The target is a BLUF domain-containing protein from Flammeovirga.

Target sequence: MISSYIYSSQTNNEIEVESLRDIQTIAKRENLAHGITGYLTYKKETFIQYIEGPEEDIKQLITNLHNDKRHNIIKSIHFPPKKERVFKDWSMRYIEYDELIEIGFHELLETVFFTVGNKIFDEEQVIQKLNNMLEKIAVTQKNMK

Starting minibinder sequence: MMTLRELADELEALIKNNASPEVVEEALEELWDAIDASPEDARSLAYYIKVMSEAAEYLNRRQ

All structures, and all judgments of whether a substitution strengthened, weakened or preserved binding, were computed rather than measured.

## Mutant 1: position 33

Tyrosine in place of the binder's Asp33 left its predicted affinity about the same. The aspartate had formed a salt bridge with the target's Lys129, which the uncharged ring only grazed. Elsewhere, binder Ser53 gained a hydrogen bond to target Glu110 while some other contacts fell away. The salt bridge seemed dispensable, but the starting sequence remained the best design so far.

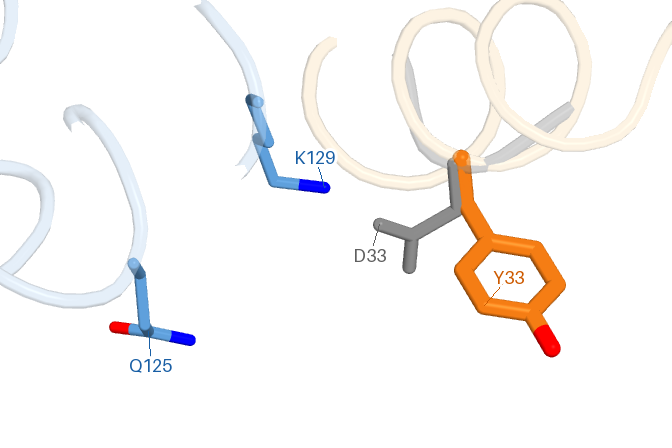
Tyrosine (orange) in place of binder Asp33 (gray), with target Gln125 and Lys129 in blue. These views use one predicted model apiece and draw its polar contacts as dashes; only those that persist from model to model count as bonds in the text.

## Mutant 2: positions 42 and 59

Lysine in place of Ala42 and arginine in place of Leu59 yielded a binder predicted to grip less firmly than the starting design. The alanine had sat against target Ile137, and the leucine against target Ile120. Long, charged side chains may have suited those greasy spots poorly, but the mutant could not be placed reliably on the target, and neither substitution could be singled out.

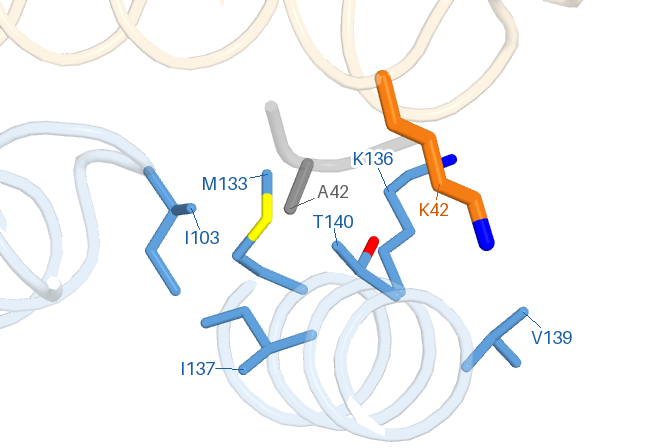
Lysine in place of binder Ala42, overlaid on the earlier pose near target Ile103, Lys136, Ile137 and Thr140.

## Mutant 3: positions 29, 32 and 43

With aspartate in place of Glu29, threonine in place of Trp32 and isoleucine in place of Arg43, the binder was modelled as weaker than the starting design. No trustworthy pose emerged. The tryptophan had spanned the target's Leu108, Thr111, Val112, Phe121 and Lys129, far more surface than threonine can cover. Its loss was the likeliest cause, although binder Glu29 had also supplied a hydrogen bond to target Gln125.

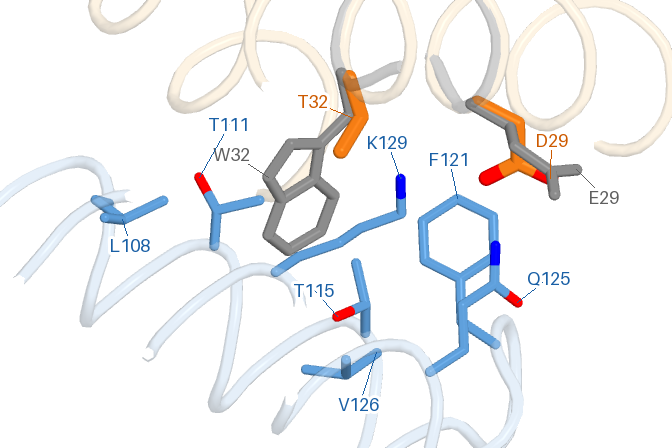
Threonine in place of binder Trp32 and aspartate in place of Glu29, overlaid on the earlier pose near target Leu108, Phe121, Gln125 and Lys129.

## Mutant 4: positions 29, 49 and 59

A binder with tyrosine in place of Glu29, alanine in place of Ile49 and arginine in place of Leu59 looked neither better nor worse in the predictions. In a shifted pose, the tyrosine lay against target Ile120 and Phe121, and the arginine still reached Ile120. The small alanine kept only target Leu108 among the isoleucine's partners. Gains and losses may have cancelled, and nothing was carried forward.

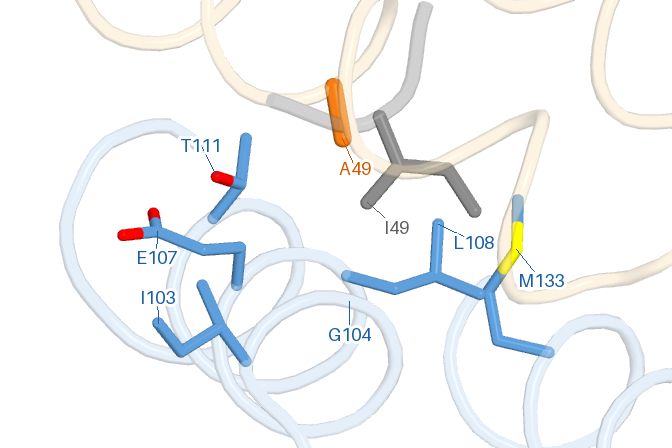
Alanine in place of binder Ile49, near target Gly104, Glu107, Leu108 and Met133.

## Mutant 5: positions 36 and 46

Asparagine in place of Asp36 and leucine in place of Ala46 did not appreciably alter the binder's computed affinity. Where the aspartate had hardly reached the target, asparagine hydrogen-bonded to the backbone of target Lys129 and rested on Asn132 and Met133. The leucine added target Glu102 to an existing contact with Ile103. Binder Trp32 lost touch with target Leu108, perhaps offsetting these gains, and neither substitution was kept.

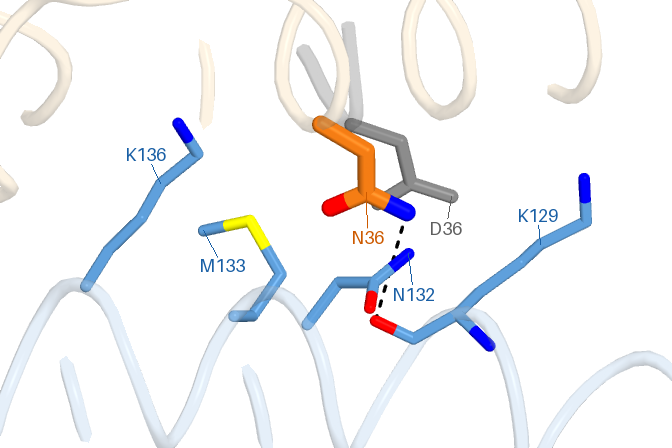
Asparagine in place of binder Asp36, with target Lys129, Asn132, Met133 and Lys136.

## Mutant 6: positions 35, 36 and 49

Asparagine in place of Ile35, glycine in place of Asp36 and valine in place of Ile49 gave a binder expected to hold on less firmly than the starting design. Its pose was uncertain. Binder Ile35 and Asp36 had only brushed the target, so the damage may have been internal: glycine and asparagine both favor helices less than the residues they replaced in the second helix.

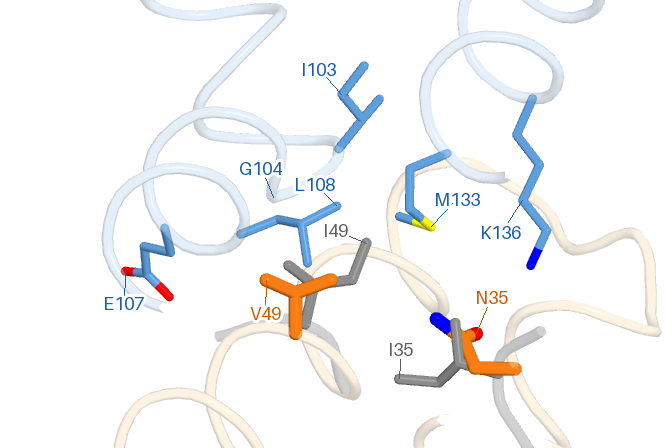
Valine in place of binder Ile49 and asparagine in place of Ile35, near target Glu107, Leu108, Met133 and Lys136.

## Mutant 7: positions 28 and 36

The mutant with isoleucine in place of Leu28 and asparagine in place of Asp36 was predicted to bind about as well as the starting design, which stayed in place. Isoleucine preserved the hydrophobic contact with target Phe121. Asparagine again found the target's Lys129 backbone, Asn132 and Met133, and again the extra contacts brought no evident advantage.

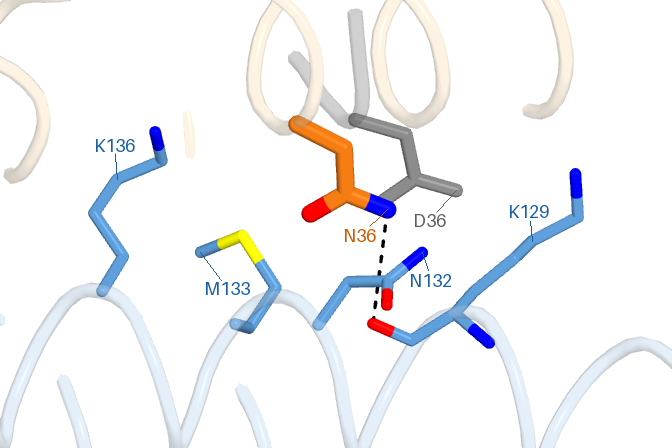
Asparagine in place of binder Asp36, beside target Lys129, Asn132, Met133 and Lys136.

## Mutant 8: positions 29 and 49

With arginine in place of Glu29 and valine in place of Ile49, the modelled binder looked better than the starting design. Arginine stayed against target Phe121 without the glutamate's hydrogen bond to Gln125. Valine kept target Glu107 and Leu108 but released Gly104 and Met133, while binder Ala42 gained target Ile103 and Lys136. The smaller valine may have let the Ala42 loop settle closer, though neither substitution was tested alone. Both entered the best design so far.

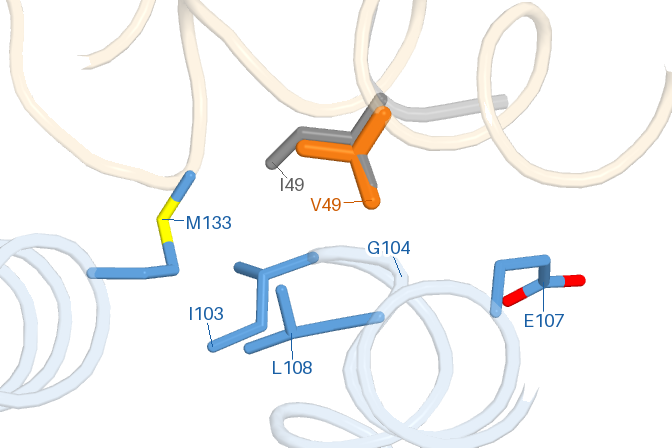
Valine in place of binder Ile49, near target Gly104, Glu107, Leu108 and Met133.

## Mutant 9: positions 42 and 50

Tyrosine in place of Ala42 and glutamine in place of Lys50 left the binder's predicted affinity level with the best design so far. The tyrosine added a hydrogen bond to the backbone of target Ile103 and reached Met133. The neutral glutamine, however, largely lost the lysine's contact with the target's acidic Glu107. One effect may have masked the other, and neither substitution was retained.

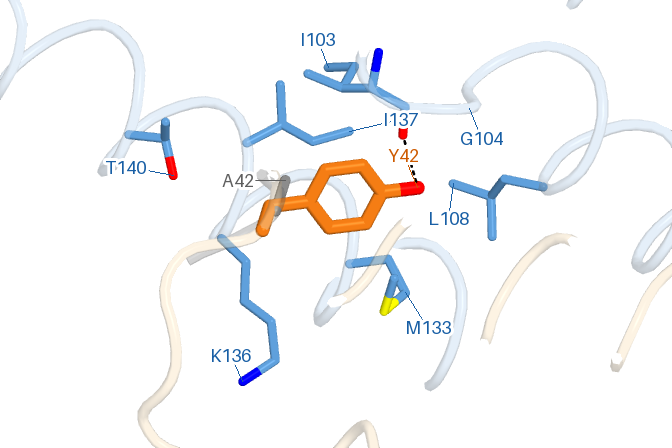
Tyrosine in place of binder Ala42, near target Ile103, Met133, Lys136, Ile137 and Thr140.

## Mutant 10: position 56

Threonine in place of Ala56 yielded a binder predicted to grip far more firmly, and it became the best design so far. Here a single substitution earned the credit. Threonine touched the same target residues as alanine, Thr111 and Phe114, while binder Leu59 lost contact with target Ile120. The larger, branched side chain plausibly filled the space more snugly, although the contacts alone did not explain so large a gain.

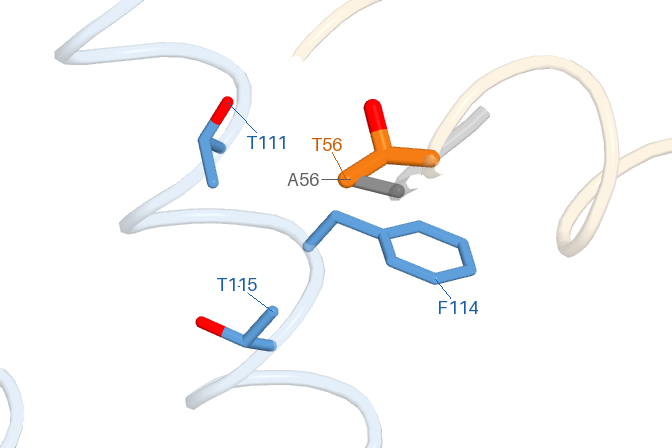
Threonine in place of binder Ala56, with target Thr111, Phe114 and Thr115.

## Mutant 11: positions 29 and 43

The mutant with asparagine in place of both Arg29 and Arg43 was computed to be a far weaker binder than the best design so far. Binder Arg43 had by then formed a salt bridge with target Glu102, whereas the short, neutral asparagine found no lasting partner. Binder Asn29 still met target Phe121, but the pose shifted and binder Trp32 lost target Thr111 and Val126. Both the missing charge pair and the looser tryptophan could have contributed.

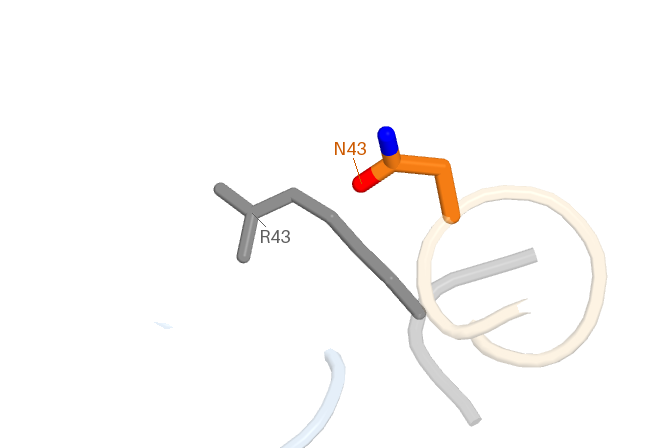
Asparagine in place of binder Arg43, with the old binder overlaid on the new pose and no target residue close enough to draw.

## Mutant 12: positions 28 and 42

With glutamine in place of Leu28 and aspartate in place of Ala42, the binder looked far worse in the predictions than the best design so far. The leucine had leaned on target Phe121, and the alanine on target Lys136 and Ile137. Both substitutions put polar groups where nonpolar ones had been, but without a dependable pose this mutant could not show which mattered.

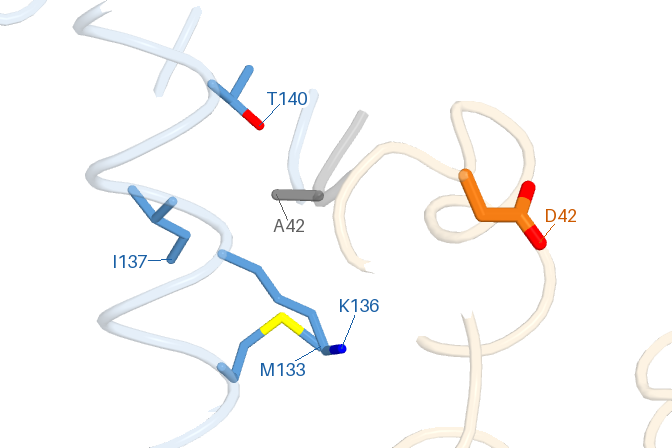
Aspartate in place of binder Ala42, overlaid on the earlier pose with target Met133, Lys136, Ile137 and Thr140.

## Mutant 13: positions 28, 50 and 53

Glutamine in place of Leu28, histidine in place of Lys50 and tyrosine in place of Ser53 sharply decreased the binder's predicted affinity. The glutamine traded contact with target Phe121 for a hydrogen bond to Asn118, the histidine bonded to target Glu107, and the tyrosine only skimmed the surface. Binder Asp36 also lost target Lys129 and Asn132. Glutamine at binder position 28 had now featured in two large losses, suggesting a need for a hydrophobic residue there.

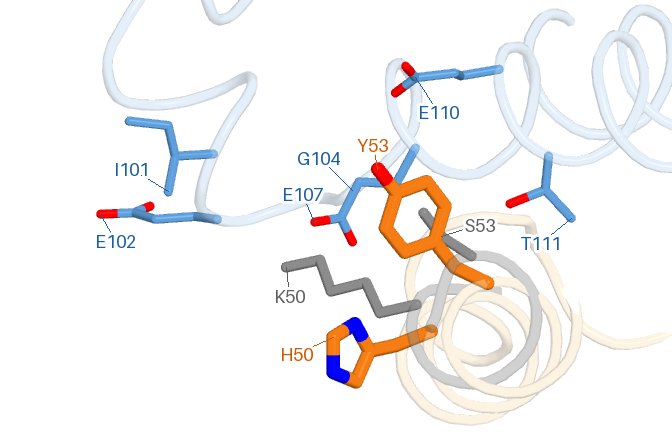
Tyrosine in place of binder Ser53 and histidine in place of Lys50, near target Glu102, Glu107, Glu110 and Thr111.

## Mutant 14: positions 35, 42 and 56

Lysine in place of Ile35, leucine in place of Ala42 and glycine in place of Thr56 produced a binder expected to grip far less firmly than the best design so far. No convincing complex was found. Glycine removed the valuable threonine side chain beside target Thr111 and Phe114 and may have loosened the binder's third helix, though the other substitutions could have shared the blame.

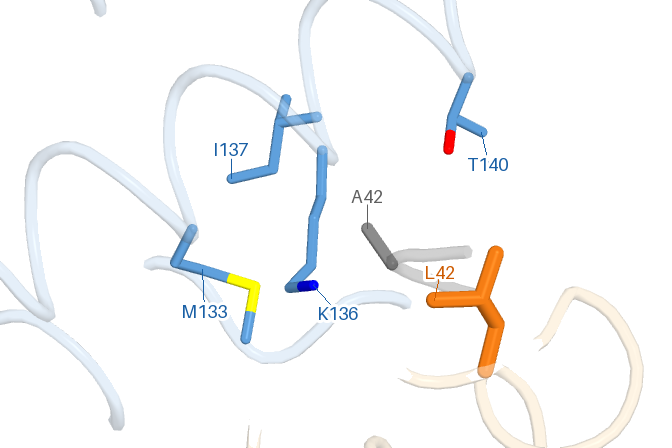
Leucine in place of binder Ala42, overlaid on the earlier pose with target Met133, Lys136, Ile137 and Thr140.

## Mutant 15: positions 16, 42 and 53

The mutant with arginine in place of Lys16, aspartate in place of Ala42 and tyrosine in place of Ser53 was predicted to be a stronger binder, and became the best design so far. The arginine made no consistent target contact, and the aspartate only grazed target Thr140. The tyrosine lay across target Glu107 and Glu110, where serine had met just Glu107.

Binder Ile35 also settled against target Met133 and Lys136, with a backbone hydrogen bond to the latter, perhaps outweighing packing lost by binder Leu28 and Trp32. Asp42 and Tyr53 had each appeared in a much poorer binder alongside Gln28, which cast further suspicion on that glutamine.

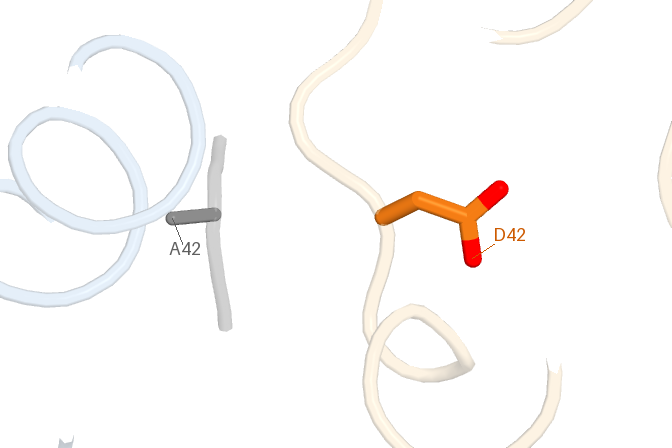
Aspartate in place of binder Ala42, with the old binder overlaid on the new pose and no target residue near enough to show.

## Mutant 16: positions 45, 53 and 59

With phenylalanine in place of both Leu45 and Tyr53, and methionine in place of Leu59, the modelled binder looked far worse than the best design so far. Positions 53 and 59 kept their partners, but binder Phe45 exchanged target Lys136 for Leu108. Binder Ile35 lost both target Met133 and its hydrogen bond to Lys136. The bulky ring at position 45 may have crowded this patch, though it was not tested alone.

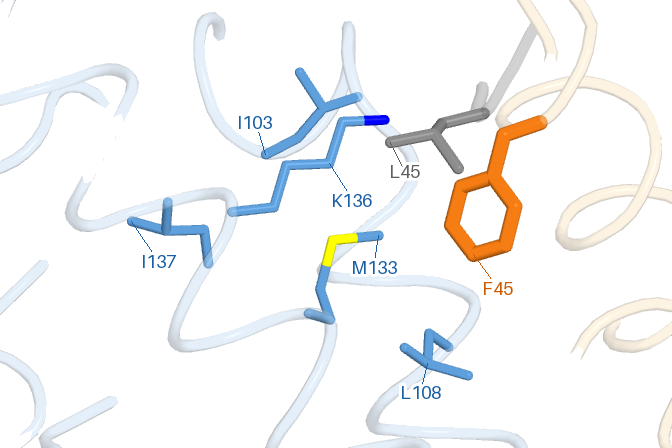
Phenylalanine in place of binder Leu45, near target Leu108, Met133 and Lys136.

## Mutant 17: position 60

Methionine in place of Asn60 decreased the binder's computed affinity and was not kept. Both side chains rested on target Phe114, so the contacts offered no explanation. A greasier residue beside an aromatic ring was not automatically an improvement.

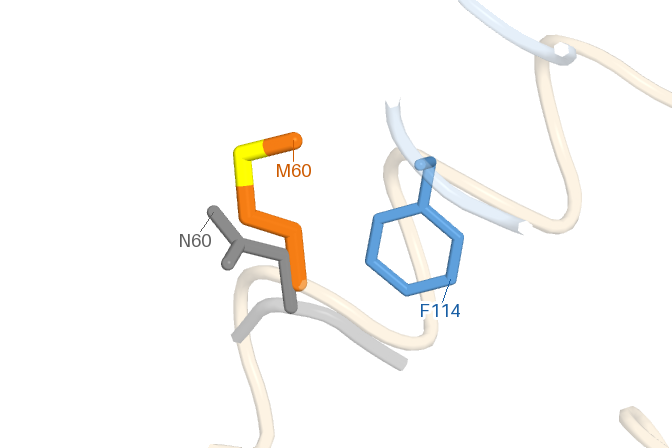
Methionine in place of binder Asn60, with target Phe114.

## What the predictions favor

The best design overall was mutant 15, with a confidently modelled interface and far better predicted binding than the start. Its substituted residues were Arg16, Arg29, Asp42, Val49, Tyr53 and Thr56.

Final sequence: MMTLRELADELEALIRNNASPEVVEEALRELWDAIDASPEDDRSLAYYVKVMYEATEYLNRRQ

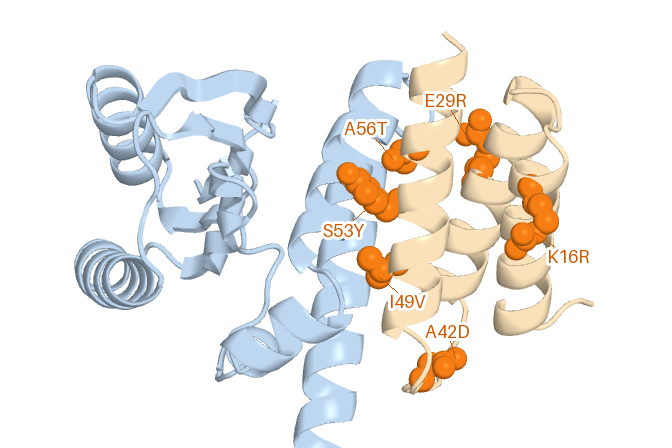
The final complex, with the target in pale blue, the binder in pale orange and side chains that differ from the start as orange spheres.

The predictions favor an interface carried by the binder's second and third helices. On the second, a large aromatic at position 32 covers target Leu108, Thr111, Phe121 and Lys129, while a long arginine at 29 lies along target Ile120 and Phe121. The binder's aliphatic Ile35 and Leu45 share target Met133 and Lys136. Its Asp33 and Asp36 pair with target Lys129, though both appeared replaceable.

On the third helix, the clearest preference is threonine at position 56, against target Thr111 and Phe114. A compact valine at 49 against target Leu108 and a tyrosine at 53 over target Glu107 and Glu110 also fit, though each arrived with other substitutions.

The predictions disfavor methionine at binder position 60. Less certainly, since these came in combinations, they argue against glutamine at 28, a small residue at 32, polar residues at 35, phenylalanine at 45, glycine in the contact helices and removing the arginine at 43.